# Antibody Fv designs against a Campylobacterales transcriptional regulator

The target was a transcriptional regulator from Campylobacterales, possibly a single domain of it.

Target sequence: MQYLDCSKTQNIVKSTCQELGITQKELAEQLDVPQSTVSGWAKGDIPKMTKLALELMLENKSLKHKLQIFKEAHKIASEL

Starting Fv, numbered sequentially along each of VH and VL: VH: EVQLVESGGGLVQPGGSLRLSCAASGFSISKADLHWVRQAPGKGLEWVAYISDGSIVTYYADSVKGRFTISADTSKNTAYLQMNSLRAEDTAVYYCAREFLLIFSSVLRYWGQGTLVTVSS VL: DIQMTQSPSSLSASVGDRVTITCRASQSIDNLLAWYQQKPGKAPKLLIYSASRLQSGVPSRFSGSRSGTDFTLTISSLQPEDFATYYCQQSLSDLWTFGQGTKVEIK

Co-folded model of the target and the binder:
Amino acid sequence: MQYLDCSKTQNIVKSTCQELGITQKELAEQLDVPQSTVSGWAKGDIPKMTKLALELMLENKSLKHKLQIFKEAHKIASEL
Amino acid sequence: EVQLVESGGGLVQPGGSLRLSCAASGFSISKADLHWVRQAPGKGLEWVAYISDGSIVTYYADSVKGRFTISADTSKNTAYLQMNSLRAEDTAVYYCAREFLLIFSSVLRYWGQGTLVTVSS
Amino acid sequence: DIQMTQSPSSLSASVGDRVTITCRASQSIDNLLAWYQQKPGKAPKLLIYSASRLQSGVPSRFSGSRSGTDFTLTISSLQPEDFATYYCQQSLSDLWTFGQGTKVEIK
Repeated sequence: MQYLDCSKTQNIVKSTCQELGITQKELAEQLDVPQSTVSGWAKGDIPKMTKLALELMLENKSLKHKLQIFKEAHKIASEL
Repeated sequence: EVQLVESGGGLVQPGGSLRLSCAASGFSISKADLHWVRQAPGKGLEWVAYISDGSIVTYYADSVKGRFTISADTSKNTAYLQMNSLRAEDTAVYYCAREFLLIFSSVLRYWGQGTLVTVSS
Repeated sequence: DIQMTQSPSSLSASVGDRVTITCRASQSIDNLLAWYQQKPGKAPKLLIYSASRLQSGVPSRFSGSRSGTDFTLTISSLQPEDFATYYCQQSLSDLWTFGQGTKVEIK
């Protein structure tokens, strides 16, 4: 393992919060779990389904932005 | 702690201009979707403008399109609403609010305290 | 544009009453509807998202439901702190819209 996933600093909770621009408290609120639960996940004890949920949150934000860009491009093209 | 603080409101004459600021703390505006929502005295909420994270896309309500411009300065962690050609009907408390995507539903979770803009001769 | 029509515009109620506020979308918005509470001089506060999901920290006497394009906010037993104005808001379109609001007053 010579890449990112072998790093001791790689943590999906931390990276999700950074990418979404939110705190762990805010993540706890969005997932409707105690803040202490999110803190536990940040230490590396994360259930598989929780990890999948975080990945889907990131994908959802990415898809929202892609749709916004596509709609804007389509609007511009229809005005040519 | 997430905070949004609006400033720059005041009294301005019709046809004038004003720039509102929304200072953010506890998060980076470069990663945030932000909105301006206004409320005329004694009236309901009216959505005004939106800027996406990264400032890639903006949307405006028809009532302000062409007159108002939303922008962001990541170095100051501050969003702006430039208001030109102001009219009496633009008199309102202006709120800055942060969008959150909750389980495929976008909501305004964090709101500032609002700043009053009065457009009057 | 998607119009959100709220009813009633105002109502008077007593502590302990069951209060129901409705919001109708002019077209299908799936469950992309939120409810906000606003007290005088304060910014709005999120209560309900995705039509029926309770925001963290909101009392369980608040609930939301959907039937087609009709959405309902219910307060099962009104408390003194619930006298406020309530707004629905759709987030399906890029141009967000609010209902006109419902003021809940002390009888």

All complexes were modeled, and the binding outcomes drawn from them are predictions rather than measurements.

## CDR-H2, CDR-H3 and CDR-L3

Design 1, VH V57Y + VH F100Y, was predicted to bind better than the starting Fv and became the baseline. In CDR-H2, valine had touched only target Q68, whereas the larger tyrosine also reached K71 and E72 along the helix. Neighboring VH T58 gained a backbone hydrogen bond to target K75. In CDR-H3, the ring at VH 100 moved from target I22 and E26 to Q30. The broader helix coverage plausibly helped, though neither swap was tested alone.

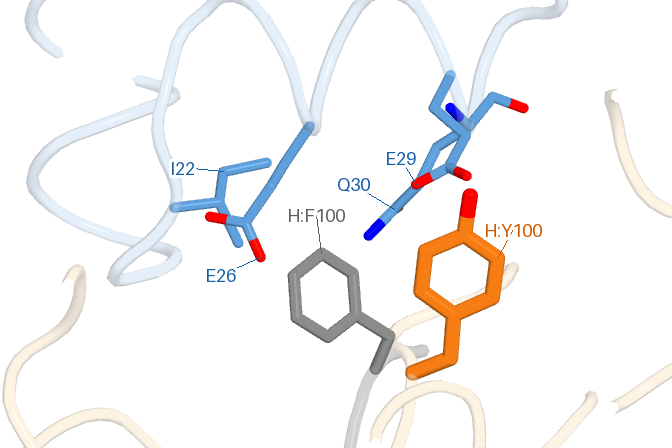
VH F100Y, with the old side chain gray, the new one orange and target I22, E26, E29 and Q30 blue. In every panel, a dashed line is a polar contact in that particular model; some don't hold up in repeat predictions, and the text doesn't count them.

Computed binding went down for design 2, VH S52H + VH F104K. Serine had only grazed target Q68; histidine rested against it and hydrogen-bonded to H65. However, VH I56 lost target H65 and I69, and VH Y57 lost K71, suggesting that the added bulk displaced its CDR-H2 neighbors. VH 104 made no lasting contact in either form.

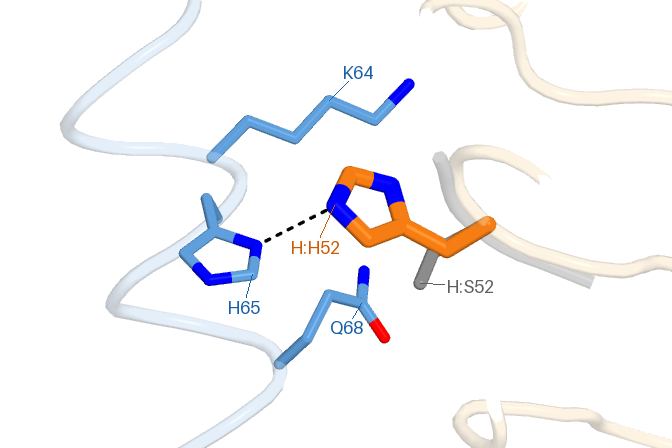
VH S52H beside target K64, H65 and Q68.

Design 3, VH Y57P + VH L101A, was expected to be a far weaker binder. It could not be placed reliably on the target. Proline removed the ring spanning target Q68, K71 and E72 and may have distorted CDR-H2, while alanine shortened a side chain that had leaned on target K61.

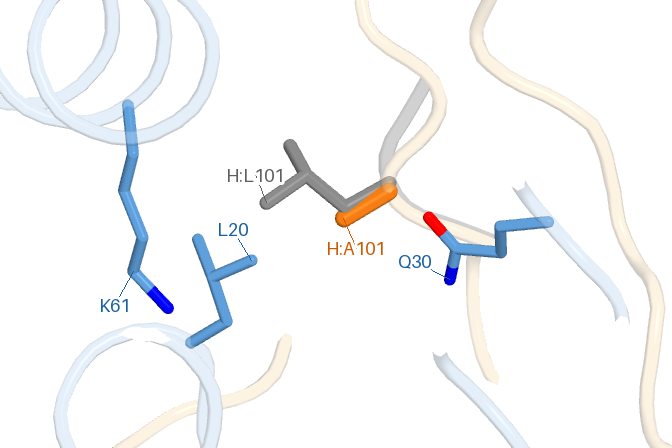
VH L101A laid onto the baseline pose, with target L20, Q30 and K61.

With VH T58Q + VL D94W, design 4, predicted affinity decreased sharply. Glutamine kept neither of threonine's hydrogen bonds to target K75. In CDR-L3, tryptophan lay against K75 but gave up aspartate's salt bridge to target K71. The pose shifted, so these polar links to the lysines may have held the Fv in register.

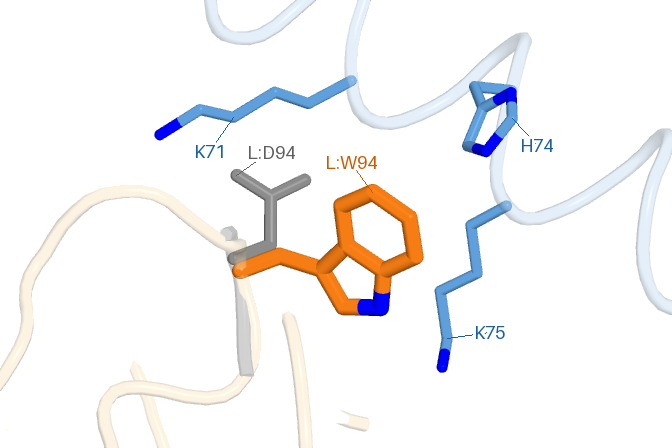
VL D94W near target K71, H74 and K75, with the old binder laid onto the new pose.

## Packing and charge across the VH loops

Design 5 combined VH K31L + VH Y57V + VH Y100F + VH L101I and was predicted to bind worse. In CDR-H1, leucine kept contact with target G21 but lost the E19 salt bridge. VH V57 reached only target Q68, and VH I101 lacked the backbone hydrogen bond to Q30, although VH F100 covered both E26 and Q30. Undoing design 1's helix coverage was one likely cost.

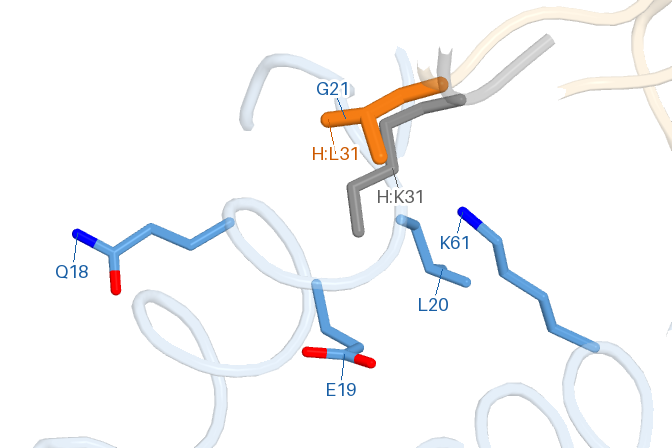
VH K31L with target E19, G21 and K61.

Computed binding fell steeply in design 6, VH D33N + VH D53N + VH L101N + VH Y110S. No dependable pose emerged. The aspartates had paired with target K64 and K61, charges that neutral asparagine cannot balance. The other swaps removed the leucine against target K61 and the tyrosine that had covered and hydrogen-bonded to E26.

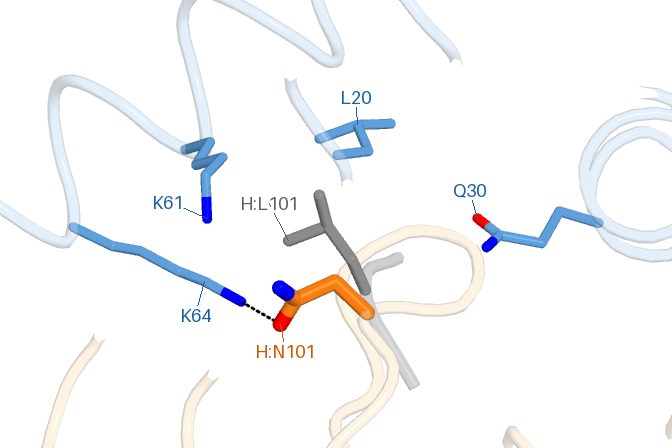
VH L101N among target L20, Q30, K61 and K64.

In design 7, VH Y50D + VH T58Y was predicted to be very harmful. The original residues had hydrogen-bonded to target Q68 and K75, respectively. A short aspartate and a bulky tyrosine might not reproduce that geometry, but the modeled complex was too uncertain to show new contacts.

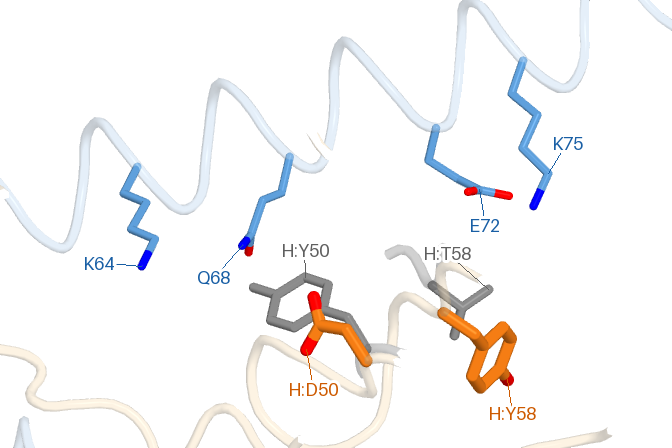
VH Y50D + VH T58Y with target K64, Q68, E72 and K75.

Design 8, VH I56Q + VH R98K + VH R109G + VH Y110I, was predicted to bind much worse. Glutamine lost isoleucine's hold on target H65 and I69. In CDR-H3, lysine preserved the salt bridge to target E26 but not the hydrogen bond to the G21 backbone. Glycine abolished the bridge to target E29, and VH I110 scarcely reached E26, leaving this acidic patch with fewer partners.

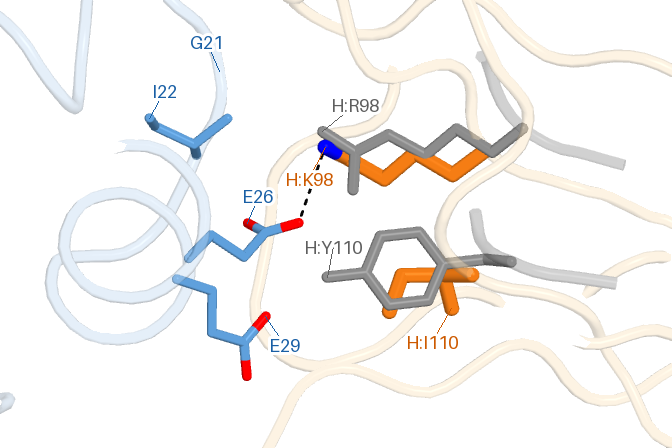
VH R98K + VH Y110I facing target G21, I22, E26 and E29.

## Around target E29 and H65

Predicted affinity was essentially unchanged in design 9, VH F104H + VL S56Y, and design 1 stayed the baseline. VH 104 still had no stable partner, and in CDR-L2 tyrosine sat against target E29 as serine had. A few contacts elsewhere lapsed without evident cost.

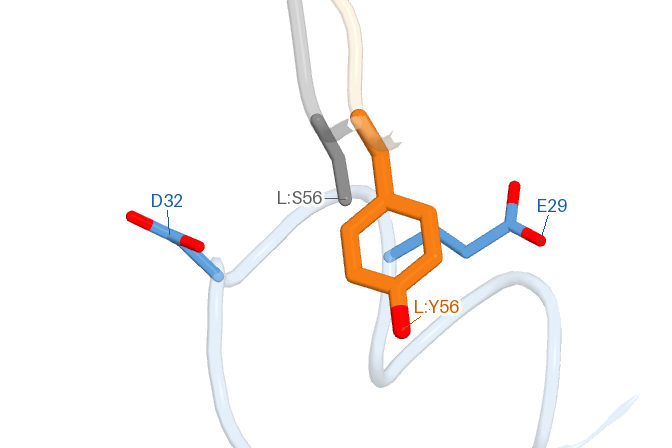
VL S56Y next to target E29 and D32.

Design 10, VH I56N + VH R109Y, was expected to be a weaker binder. Asparagine only brushed target H65 and lost I69, consistent with that surface preferring a nonpolar partner. Tyrosine, lacking arginine's charge, reduced the salt bridge with target E29 to a faint contact.

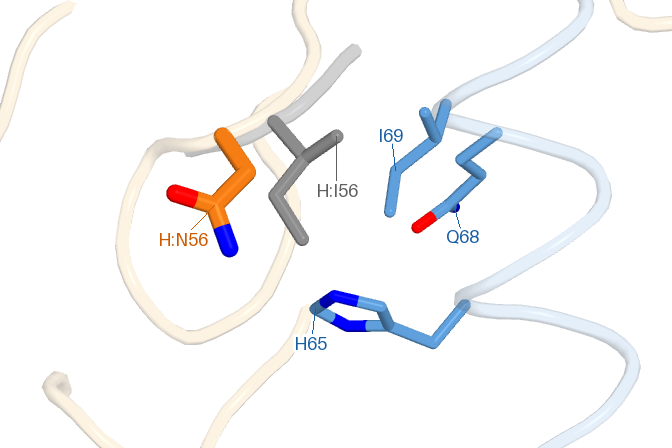
VH I56N beside target H65, Q68 and I69.

For design 11, VH S52I + VH E99Y + VH F104Y + VH R109G, computed binding went far down. The model gave no trustworthy arrangement. The swaps removed salt-bridge partners of target K64 and E29 and added bulk near Q68, but their separate costs could not be resolved.

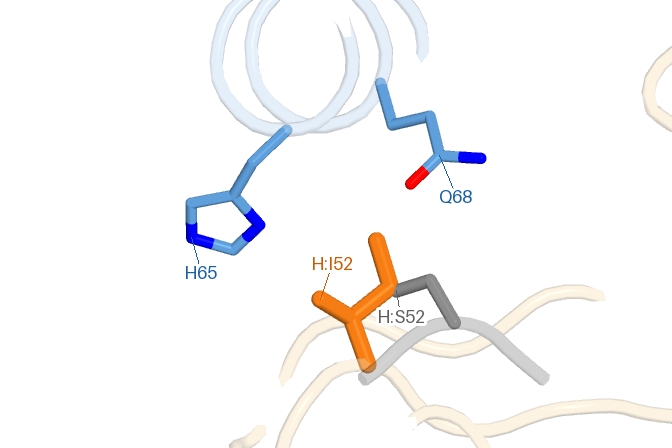
VH S52I near target H65 and Q68.

## CDR-H1 and the surrounding loops

Design 12, VH K31L + VL L92R, was predicted to bind better and replaced the baseline. Leucine stayed against target G21 while losing lysine's E19 salt bridge and the backbone hydrogen bond to K61. VL 92, in CDR-L3, had no persistent target contact before or after. The contacts did not explain the gain.

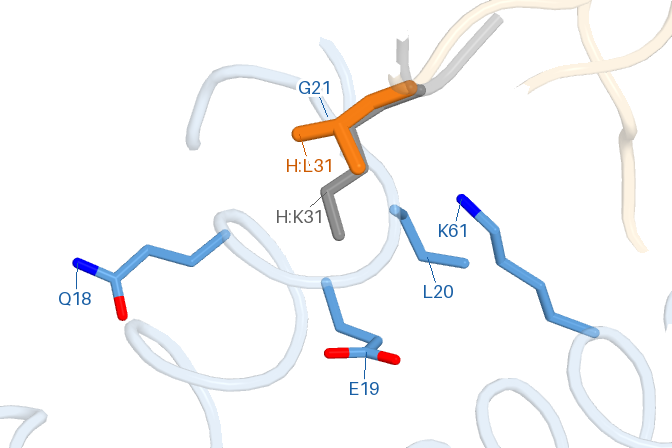
VH K31L alongside target Q18, E19, L20, G21 and K61.

Predicted affinity decreased greatly in design 13, VH L31K + VH Y57V + VH L101N + VH L102F. Lysine recovered the bridge to target E19, and VH N101 made a backbone hydrogen bond to Q30. Against that, valine abandoned target K71 and E72, VH T58 lost its bond to K75, and VH 102 shifted from Q30 to E29. The restored polar contacts apparently could not offset the losses.

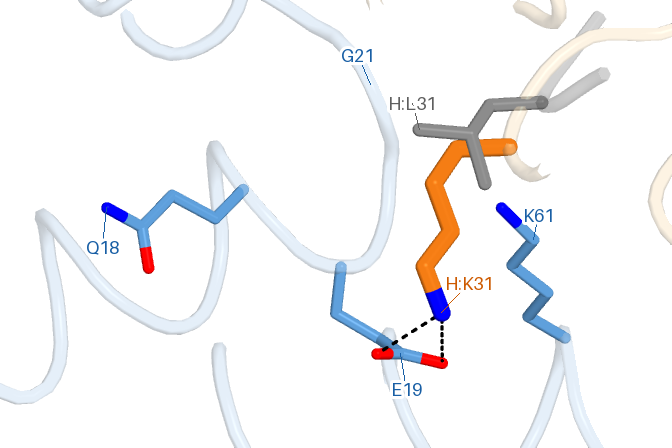
VH L31K with target Q18, E19, G21 and K61.

Design 14, VH L31D + VH T58R, was expected to be a much weaker binder. With no credible pose, the cause could only be inferred. Aspartate replaced the leucine on target G21, close to acidic E19, and arginine replaced the threonine bonded to target K75, so both risked repulsion between like charges.

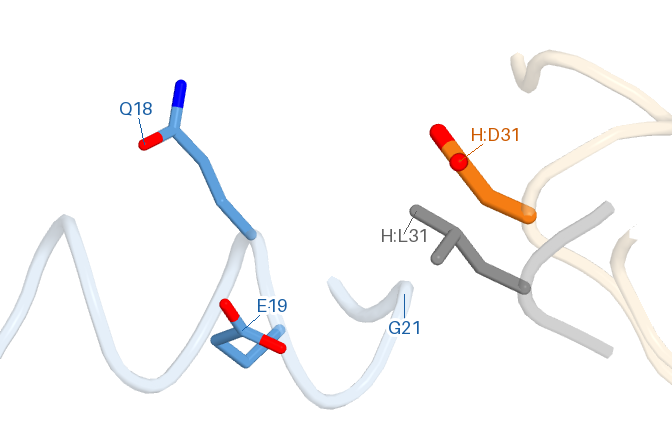
VH L31D near target Q18, E19 and G21.

## CDR-L2, CDR-H3 and the target Q68 region

VH Y50A + VL S56Y, design 15, was predicted to be strongly harmful. Alanine lost the hydrogen bond to target Q68, and both VH I56 and VH Y57 shed contacts along that helix. VL 56 remained on target E29. Because the VL swap had appeared harmless in design 9, VH Y50A was the likelier cause.

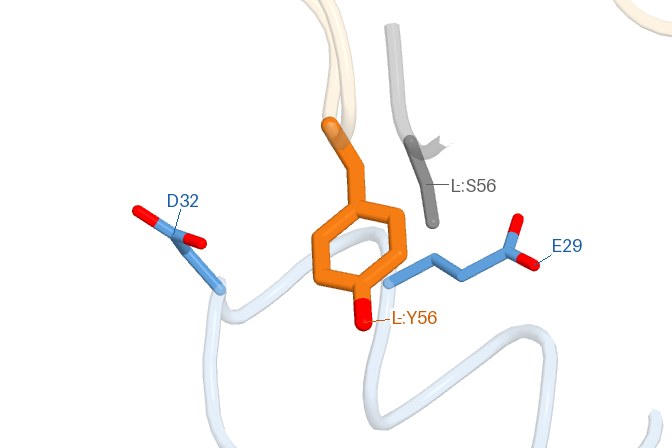
VL S56Y with target E29 and D32.

In design 16, VH Y100F + VH L102F + VH F104G + VL Q55L, computed binding went up, and all four swaps entered the baseline. VH F100 gave up hydrogen bonds to target E29 and the E26 backbone but added I22 to its packing on E26 and Q30. VH F102 covered target E29 as well as Q30, VL L55 traded a hydrogen bond with E29 for packing, and VH 104 remained unengaged. Broader nonpolar coverage may have outweighed the lost salt bridges from VH R98 to target E26 and from VH E99 to target K64.

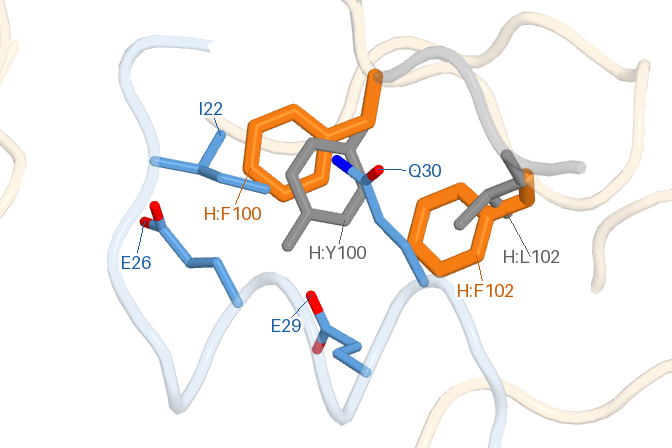
VH Y100F + VH L102F against target I22, E26, E29 and Q30.

Design 17, VH L31Q + VH T58K + VH F100Y + VL L55N, was predicted to bind far worse. Its placement was unreliable. Side chains that had covered target G21, I22, E26, E29 and Q30 became more polar, and the new lysine may have repelled target K75.

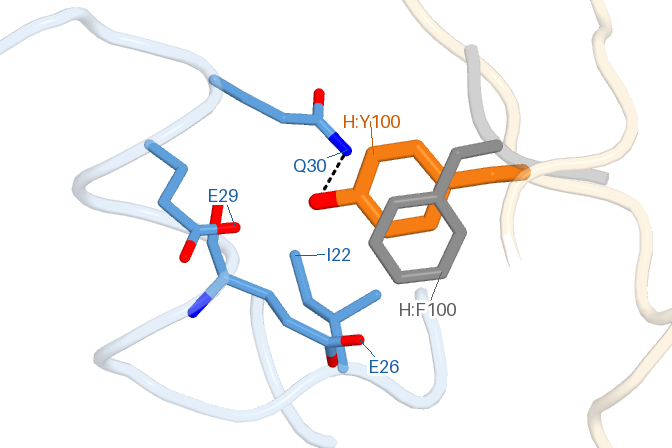
VH F100Y beside target I22, E26, E29 and Q30.

Predicted affinity decreased with design 18, VH Y57V + VH E99Q. Valine again retained only target Q68, while VH S52 and VH T58 lost their hydrogen bonds to target Q68 and K75. VH 99 had no stable contact in either form, which pointed to the missing tyrosine, though the lost charge could also have mattered.

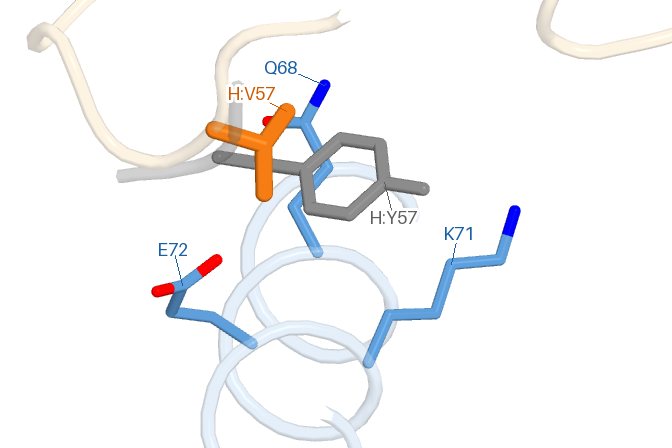
VH Y57V along target Q68, K71 and E72.

## The whole interface

Design 16 was the best overall and was predicted to bind far better than the start, with moderate confidence in its modeled interface. Its net changes were VH K31L + VH V57Y + VH L102F + VH F104G + VL Q55L + VL L92R.

Final Fv: VH: EVQLVESGGGLVQPGGSLRLSCAASGFSISLADLHWVRQAPGKGLEWVAYISDGSIYTYYADSVKGRFTISADTSKNTAYLQMNSLRAEDTAVYYCAREFLFIGSSVLRYWGQGTLVTVSS VL: DIQMTQSPSSLSASVGDRVTITCRASQSIDNLLAWYQQKPGKAPKLLIYSASRLLSGVPSRFSGSRSGTDFTLTISSLQPEDFATYYCQQSRSDLWTFGQGTKVEIK

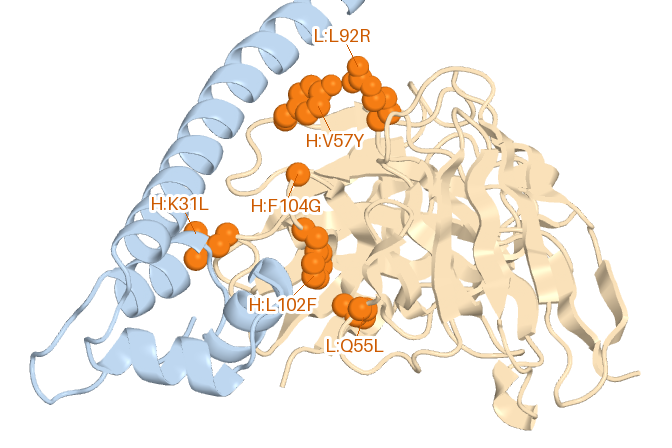
The final complex, with the target pale blue, the binder pale orange and side chains that differ from the start as orange spheres.

Swaps always came in groups, so preferences at single positions remained inferences. Along the target helix from K61 to K75, the predictions favored a large aromatic at VH 57, a nonpolar side chain at VH 56, and hydrogen bonding from VH Y50, small VH S52 and VH T58. Acidic VH D33, VH D53 and VL D94 matched target K64, K61 and K71, respectively.

From target G21 to Q30, they favored nonpolar packing by VH L31, VH F100, VH F102 and VL L55. Polar support came from VH R98 on the target G21 backbone, VH R109 on E29 and VH Y110 on E26. The salt bridge to target E19 was dispensable, and VH 104 did not need its ring.

The predictions disfavored designs that shrank VH Y50 or VH Y57, made VH I56 polar, enlarged VH S52, or replaced VH T58, VH L101 or VH Y110. They also argued against removing VH R109 or the lysine-pairing aspartates, and against placing like charges beside target E19 or K75.